# A minibinder against a bacterial SMC domain protein

## The starting interface

Our starting design was a minibinder of 77 residues that set its first helix and third strand against the target, a bacterial SMC domain protein.

The target sequence: MLQRLYVNNFRCLENFELTIKGISSALLIGKNGLGKSTIATALEVIQSIGRGINKVGQLVNSKDFTRGRSDVPIRFEIEVLLKDKLYKYVLALELPEKFKELRVSEEQLLVSGEPIYSRKEAQVTLYTSSQNREAQFLVDWHLVALPVIQEQSETDPLRIFKTWLARMIILAPIPSLMTGVSNGETLEPKRDASNFGEWFSGLLGRYPASYTLFDKYLREIMPDIMDVQNELIGKDFKSMVVRFEENHANLSVNFQDLSDGEKCFFLCAVVLAANKFYGPLFCFWDEPDNYLSISEVGHFIASLRQSFKNNGQILVTSHNPEAIRKFSNENTLVIDRKSHLEPTLIRLLSDIPVTGDLINALIGGDIEL

The starting binder: MNVLKSFFQLMEEADKEAPGQWVLAILYENKDGEKYQETFYEPTEDDIEKKYEDFVENKDEDDFILYKYIFKAEKQN

Folding the sequences together gives this model.
């Protein structure tokens, strides 16, 4: 379960600290342009490392320094509670004067406050508790060390942490890119959900029982759904086809021809199934209500929160008053920024001296209705 | 693609096969992103450093070194 994300000197984020300890579902609210998408981008950088991307130049670039200030390192810190142990990962990236390429200045992984490895520039120290023996080695300073260290076993903290990073679900879907066509299988959705077909195929291929949960969720929303087929359309290609049945009439619809709202319900069904069958997962979902009618939003958000209550964790953004009303002061985070030259701030709503006028002003100013 | 060993496995193997010797382990990847691991044993640190320099000089231009690990295998009692 994600506990803390700290980001310094990265795009609009300066000394930015997101804390969601013990919160299974949270809402992030604030005006557009205040850094909500940058939070997703920071999570994706760390996720890419867990997925094996080792080259610093593939993770960040020189334009990512806040206001071009390359004299201060870009810093990421993430704290995750996994199997009752606190994992802390620290990464600091620098661009020294006279150099053209970003490099690692500091990197650490700690479990329950004890280092698994620590790094200063190119020098890495790995602590092997089973033999009371250290390994000291050199990693090119243009590479992150985490993905190049070989794990010993399924219970190795390195493997546990990298797997959790790789399995994060980070979504800002673009329904027009969700075709439902697949050329392969994955358990790793793209942020825009353009590989939704591969994700559906991967989920069913790896966890066939997941179809039952998927089907149950969709029938609650679309009672006329008969089934969802994953039809072979070429040598290595499959296409999702949704079949409807009512009063002895049948209709087959290609997934890509569903409405944007219907595609988002299918996406939710896969998110919930993923969290159950290969979870618990962390999900960041940018405006999951964006394509839903007002009458659909409240129930959708309430169902989403209930599904994550005792398994996994979700952070959503929204501008919709109906979605906002489904959260409380203890699980709502407010993002604010005084100007483009000032840091992005984030606070738990329960920590702000609450007036009804303040809450209404935040909602009314960010949501024109 | 060869079998990639953890640092623990490298230490255990070296302590058994080459006690008291200096060990070089190199992890590298080719242009296609395939990872390879090479291990060398030499009597002295200077010999193992020279082994590294020879490896770097003789590798394919497109191969990229991910880590360099030099250590001394423990002596057996």
């Amino acid at each position: 379960m994600l506990q803390r994300l700290y980001v310094n000197n990265f795009r609009c984020l300066e000394n930015f600290e997101l804390t969601i300890k013990g919160i299974s579902s949270a809402l992030l609210i604030g005006k557009n342009g205040l850094g909500k998408s940058t939070i997703a981008t920071a999570l994706e950088v760390i996720q890419s490392i867990g997925r094996g991307i080792n080259k610093v130049g593939q993770l960040v670039n020189s334009k990512d320094f806040t206001r071009g200030r390359s004299d201060v390192p870009i810093r990421f810190e993430i704290e995750v509670l996994l199997k009752d142990k606190l994992y802390k990962y620290v990464l600091a990236l620098e661009l020294p004067e006279k150099f053209k390429e970003l490099r690692v200045s500091e990197e650490q992984l700690l479990v329950s406050g004890e280092p698994i490895y620590s790094r200063k520039e190119a020098q890495v120290t790995l602590y092997t508790s089973s033999q009371n023996r250290e390994a000291q080695f050199l990693v090119d300073w243009h590479l992150v060390a985490l993905p190049v260290i070989q794990e010993q076993s399924e219970t190795d903290p390195l493997r546990i942490f990298k797997t959790w990073l790789a399995r994060m679900i980070i979504l800002a879907p673009i329904p027009s890119l969700m075709t439902g066509v697949s050329n392969g299988e994955t358990l790793e959705p793209k942020r825009d959900a353009s590989n939704f077909g591969e994700w559906f195929s991967g989920l069913l291929g790896r966890y066939p029982a997941s179809y039952t949960l998927f089907d149950k969720y969709l029938r609650e929303i679309m009672p006329d759904i008969m089934d969802v087929q994953n039809e072979l359309i070429g040598k290595d290609f499959k296409s999702m086809v949704v079949r409807f049945e009512e009063n002895h009439a049948n209709l087959s619809v290609n997934f890509q021809d569903l409405s944007d709202g219907e595609k988002c319900f299918f996406l939710c069904a896969v998110v919930l199934a993923a969290n159950k069958f290969y979870g618990p997962l962390f999900c960041f979902w940018d405006e999951p209500d964006n394509y839903l009618s007002i009458s659909e939003v409240g129930h959708f958000i309430a169902s989403l929160r209930q599904s994550f209550k005792n398994n996994g964790q979700i952070l959503v953004t929204s501008h919709n008053p109906e979605a906002i009303r489904k959260f409380s002061n203890e699980n709502t985070l407010v993002i604010d920024r005084k100007s483009h030259l000032e840091p992005t701030l984030i606070r738990l709503l329960s920590d702000i001296p609450v007036t009804g006028d303040l809450i209404n002003a935040l909602i009314g100013g960010d949501i024109e209705l | 693609m060869n079998v990639l060993k953890s640092f623990f496995q490298l230490m255990e193997e070296a302590d058994k096969e080459a006690p008291g010797q200096w060990v070089l382990a190199i992890l590298y990847e080719n242009k296609d992103g395939e990872k390879y691991q090479e291990t060398f044993y030499e009597p002295t640190e200077d010999d193992i450093e020279k082994k590294y320099e020879d490896f770097v000089e003789n590798k394919d231009e497109d191969d990229f070194i991910l880590y360099k690990y030099i250590f001394k295998a423990e002596k057996q009692n």

Every structure and every shift in binding here came from computation, not measurement.

The binder's third strand lay beside a target strand, with a backbone hydrogen bond from binder Lys68 to target Leu138. Binder Phe7, Tyr67 and Tyr69 gathered around target Phe137, while binder Leu27, Phe64 and Leu66 covered a nonpolar patch formed by target Leu143 and Val148. Elsewhere, binder Asp15 and Glu74 formed salt bridges with target Arg133. This was our first running best, the design on which each mutation was made and against which it was judged.

## Around target Arg133

Upon mutation D15Y, the complex was predicted to form far less readily. Asp15, on the binder's first helix, had offered a negative charge to target Arg133. Tyrosine was neutral and much larger, and the variant could not be placed reliably on the target. Either the lost charge or the added bulk might have been responsible.

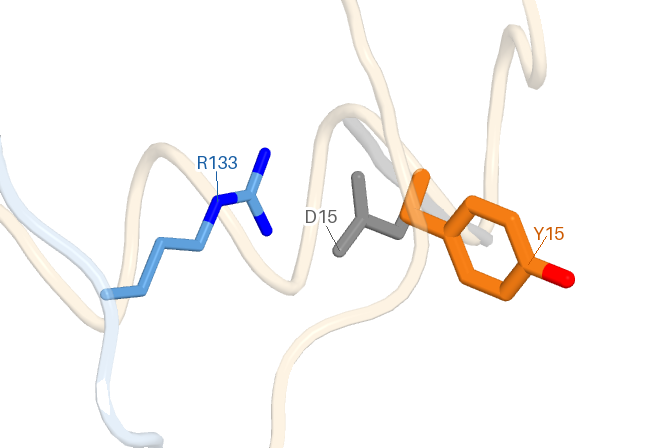
D15Y beside target Arg133, with the variant laid onto the earlier pose, the old side chain in gray, the new in orange and the target in blue. These views use one predicted model apiece and draw its polar contacts as dashes; the text counts only contacts that most of the models share.

With F71W, the modeled complex held about as well as before. Binder Phe71, on the third strand, had only grazed target Arg133, and tryptophan found no lasting contact. The larger ring apparently added nothing, and it was not kept.

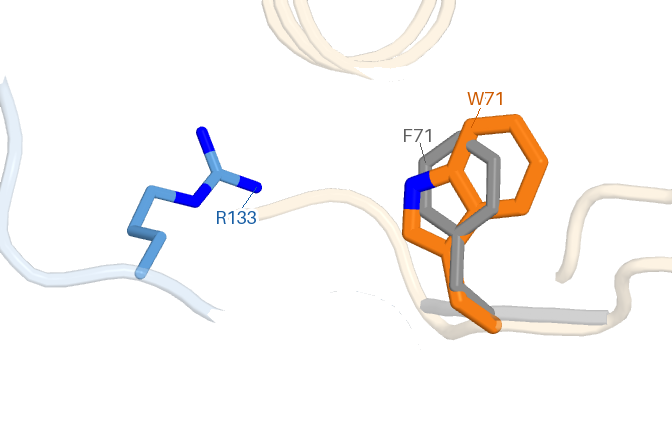
F71W, shown with target Arg133.

For the design carrying D15Y, F71Y and K72D, predicted association was strongly disfavored relative to the running best. All three binder positions had been near target Arg133, though Phe71 and Lys72 only brushed it. No dependable arrangement emerged. Since D15Y alone had been very costly, we could say little about its companions.

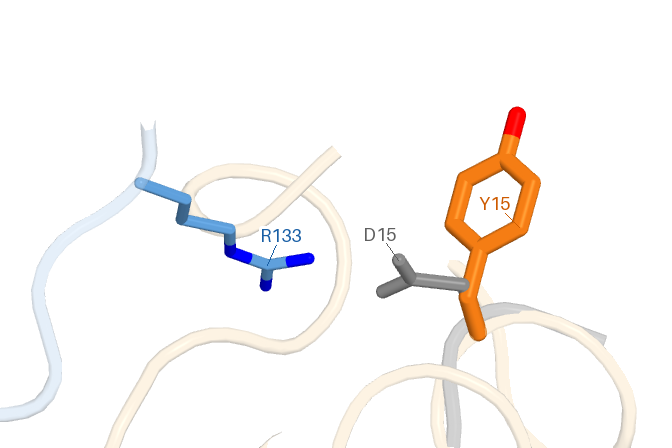
D15Y from the triple mutant, superimposed on the earlier pose, with target Arg133.

## The nonpolar patch and the N-terminal loop

Modeling suggested that L27E greatly loosened binding compared with the running best. Leu27, on the binder's first strand, had rested against target Val148, and the glutamate variant had no well-defined position on the target. Burying a carboxylate against a nonpolar surface is expensive, which may explain the loss, although the binder's own fold could also have suffered.

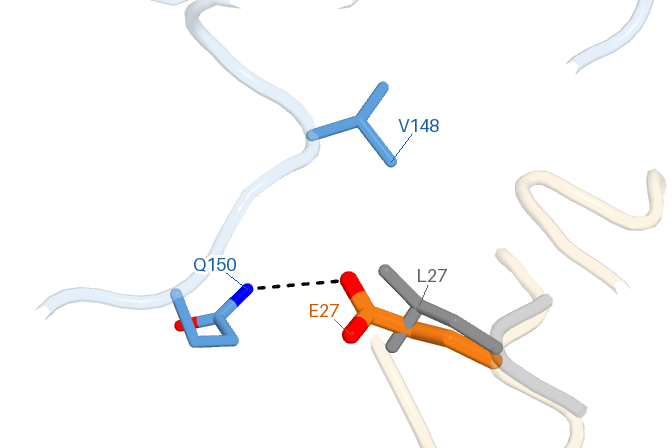
L27E, shown with target Val148 and Gln150.

Under the K5S mutation, interaction with the target was expected to be strongly disfavored. Lys5, in the binder's N-terminal loop, had scarcely reached target Gln150, yet with serine the binder's placement became uncertain. The contacts did not explain so large an effect.

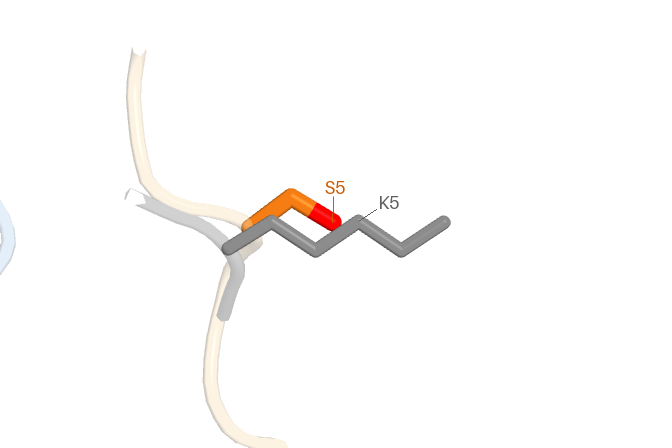
K5S, with no target residue near enough to be drawn.

Put simply, F64W, I65N and F71D together made the binder stick far less tightly in the prediction. Binder Phe64 had leaned on target Asp140 and Leu143, Ile65 had lightly touched the same pair, and Phe71 had skimmed target Arg133. The variant gave no trustworthy binding geometry. A bulkier ring and two polar replacements may have unsettled the third strand, but none could be singled out.

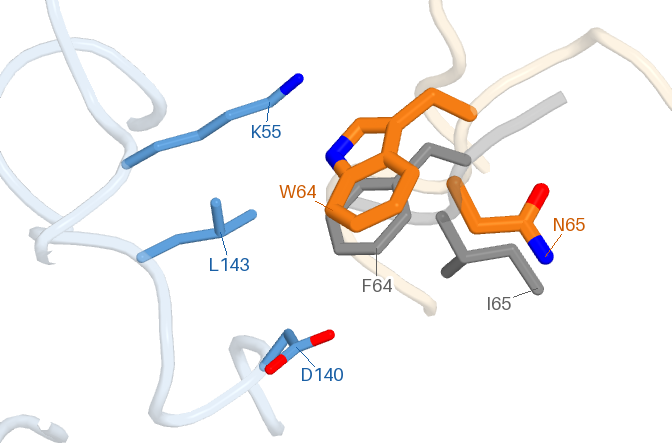
F64W and I65N, shown with target Lys55, Asp140 and Leu143.

## The first helix and the third strand

Upon mutations F7I, F8A and Y69T, the computed complex formed far less readily. At binder position 7, isoleucine kept target Leu126 and Ala135 but lost Phe137 and Ile149. Binder Ala8 touched target Thr128, whereas Phe8 had reached Gln131 and Gln152. Binder Thr69 stayed against target Phe137 and hydrogen-bonded to the backbone of Gln136, but no longer met Ala135.

Binder Leu66 also gained a backbone hydrogen bond with target Asp140, and binder Tyr67 reached target Val139. These additions apparently could not make up for removing three aromatic rings at once.

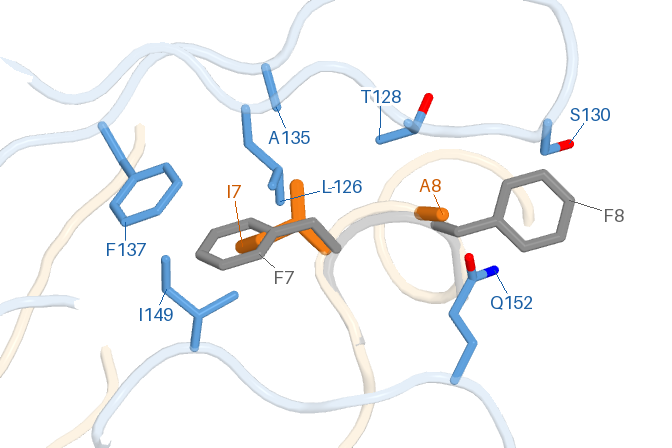
F7I and F8A, shown with target Leu126, Thr128, Ser130, Ala135, Phe137, Ile149 and Gln152.

Owing to E12K, the predicted complex weakened. Binder Glu12 had made only glancing contact with target Gln131, and lysine found no regular partner. Farther away, binder Lys68 lost its packing against target Leu138. The charge reversal may have acted indirectly, since the local contacts offered little explanation.

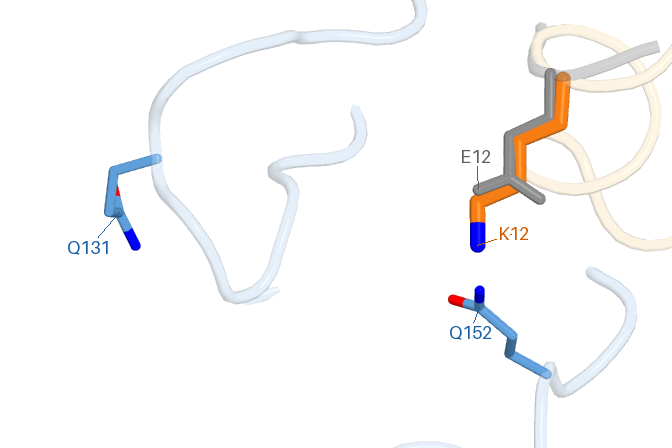
E12K, shown with target Gln131 and Gln152.

For the design carrying S6E, L66Q and F71E, computed association was heavily disfavored relative to the running best, which was still the starting design. Binder Ser6 had sat against target Gln150 and Gln152, Leu66 against target Leu143 and Val148, and Phe71 at the fringe of target Arg133. The variant could not be positioned with any certainty. A polar glutamine on the nonpolar patch was a plausible cause, but so were the added negative charges.

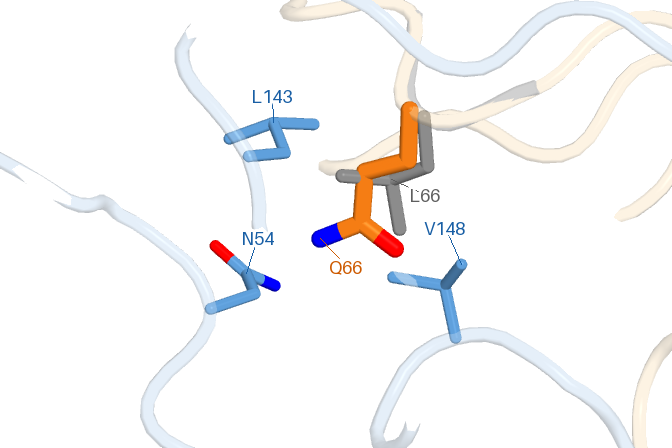
L66Q, with the variant overlaid on the earlier pose, beside target Asn54, Leu143 and Val148.

## Around target Phe137

The modeled complex suggested that Y67W tightened binding compared with the running best. Binder Tyr67 had rested on target Phe137. Tryptophan kept that contact, extended to target Val139 and Val148, and hydrogen-bonded to the Val148 backbone. Binder Leu66 also gained a backbone hydrogen bond with target Asp140.

An indole offers a broad nonpolar face and an NH donor, which probably suited this hydrophobic site with a backbone carbonyl within reach. This design became the running best.

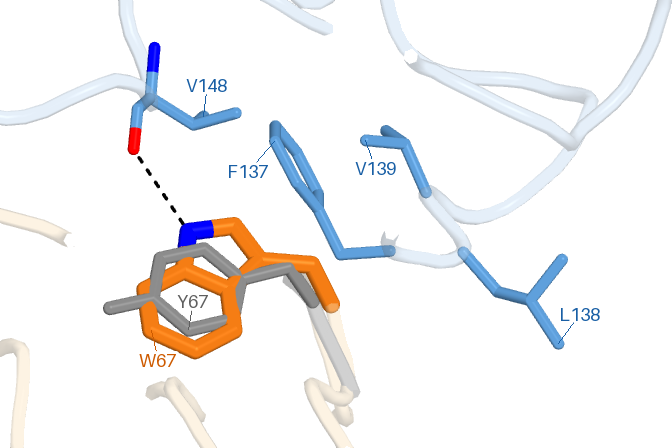
Y67W, shown with target Phe137, Leu138, Val139 and Val148.

Under the added mutations F7P, K68H and Y69M, interaction with the target was predicted to be favored. Binder Pro7 retained target Leu126 and Phe137 while giving up Ala135 and Ile149. Binder His68 preserved both the packing and the backbone hydrogen bond with target Leu138. Binder Met69 held on to target Phe137 but let go of Ala135 and Gln136.

The new contacts came from an unchanged residue, binder Phe8, which now reached target Tyr127, Glu134 and Ala135. Smaller side chains at positions 7 and 69 may have made room for its ring, and proline is often tolerated at the start of a helix. No mutation could claim the credit alone, and all three joined Trp67 in the running best.

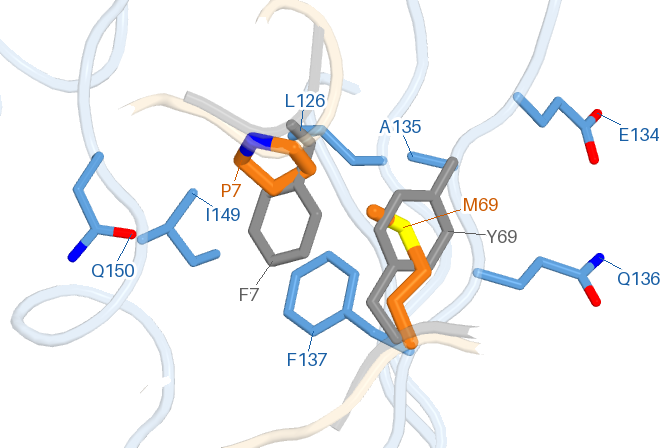
F7P and Y69M, shown with target Leu126, Glu134, Ala135, Gln136, Phe137, Ile149 and Gln150.

## Target Arg133, Phe137 and Gln150

Put simply, D15N left the binder predicted to stick about as before. The salt bridge from position 15 disappeared, and binder Met11 and Glu74 stopped packing against target Arg133, while binder Phe8 began to. That bridge therefore seemed dispensable, at least in this background, and the earlier trouble with tyrosine may have owed more to bulk than to charge. The running best kept Asp15.

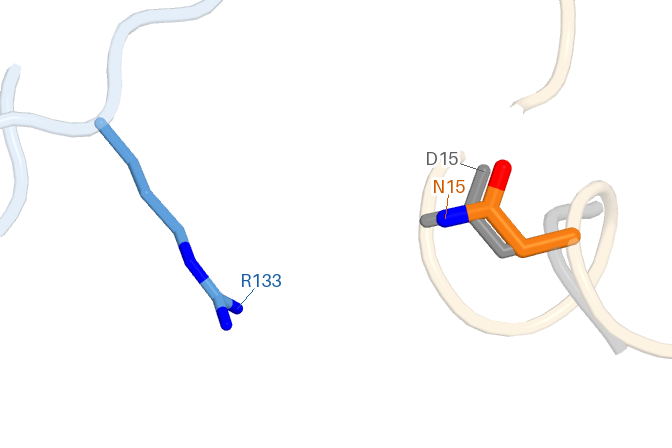
D15N, shown with target Arg133.

Upon mutation M69N, the modeled complex formed far less readily. Asparagine still touched target Phe137, and binder Pro7 even gained target Ile149, so the contacts alone did not account for the loss. A short polar amide was probably a poorer partner for that ring than flexible, nonpolar methionine. This reading also fitted the earlier design with polar threonine here, and Met69 stayed.

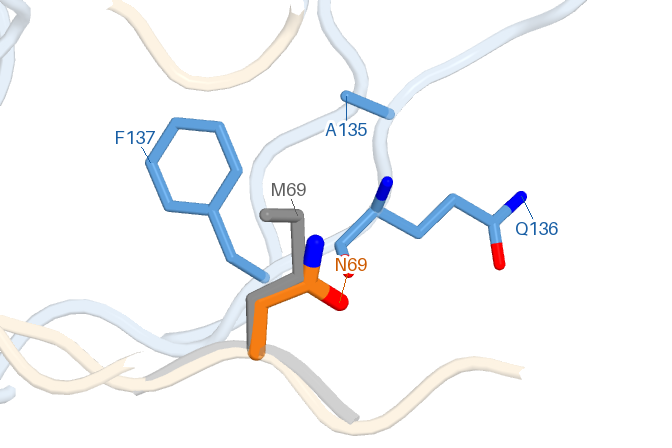
M69N, shown with target Ala135, Gln136 and Phe137.

With L4M, the computed complex remained about as strong as before. In the binder's N-terminal loop, leucine and methionine both lay against target Gln150. One medium-sized nonpolar side chain apparently served as well as the other, and Leu4 was retained.

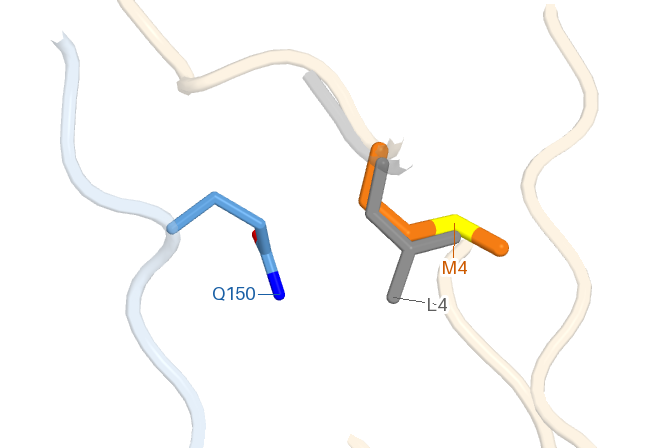
L4M, shown with target Gln150.

For the design carrying E74K, predicted association was on par with the running best. Binder Glu74 had formed a salt bridge with target Arg133. Lysine still lay against the arginine, but now brought like charges together. Perhaps water screened the charges enough that neither attraction nor repulsion mattered much. The mutation was not carried forward.

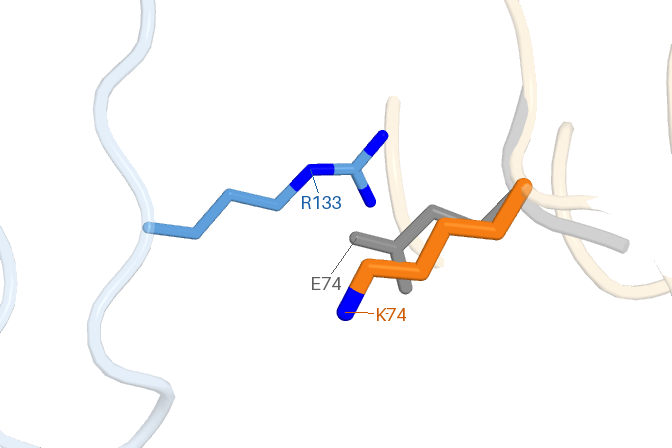
E74K, shown with target Arg133.

## The interface as a whole

The best design overall carried F7P, Y67W, K68H and Y69M. It was predicted to bind far better than the start, and its interface was modeled with confidence.

Its sequence: MNVLKSPFQLMEEADKEAPGQWVLAILYENKDGEKYQETFYEPTEDDIEKKYEDFVENKDEDDFILWHMIFKAEKQN

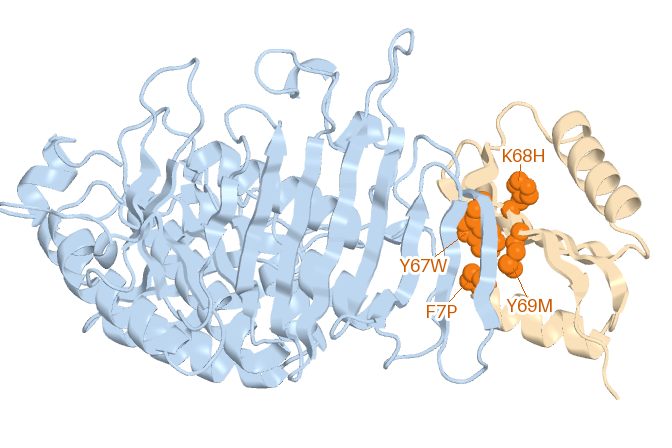
The whole final complex, with the target in pale blue, the binder in pale orange and the side chains that differ from the start as orange spheres.

So what did this target want from a binder? The predictions favored nonpolar cover over target Phe137, Val139 and Val148, beside backbone pairing from binder positions 66 and 68 to target Asp140 and Leu138. The clearest preferences were tryptophan at binder position 67 and nonpolar methionine over asparagine at 69. Compact Pro7 beside aromatic Phe8 was favored too, as was His68, though only as part of a combination.

The salt bridges to target Arg133 seemed individually negotiable, and binder position 4 accepted either leucine or methionine. The predictions argued against tyrosine at binder position 15, glutamate at 27 and, for unclear reasons, serine at 5 or lysine at 12. More tentatively, since those positions changed only alongside others, they favored leaving binder Phe64 and Leu66 in place over target Leu143.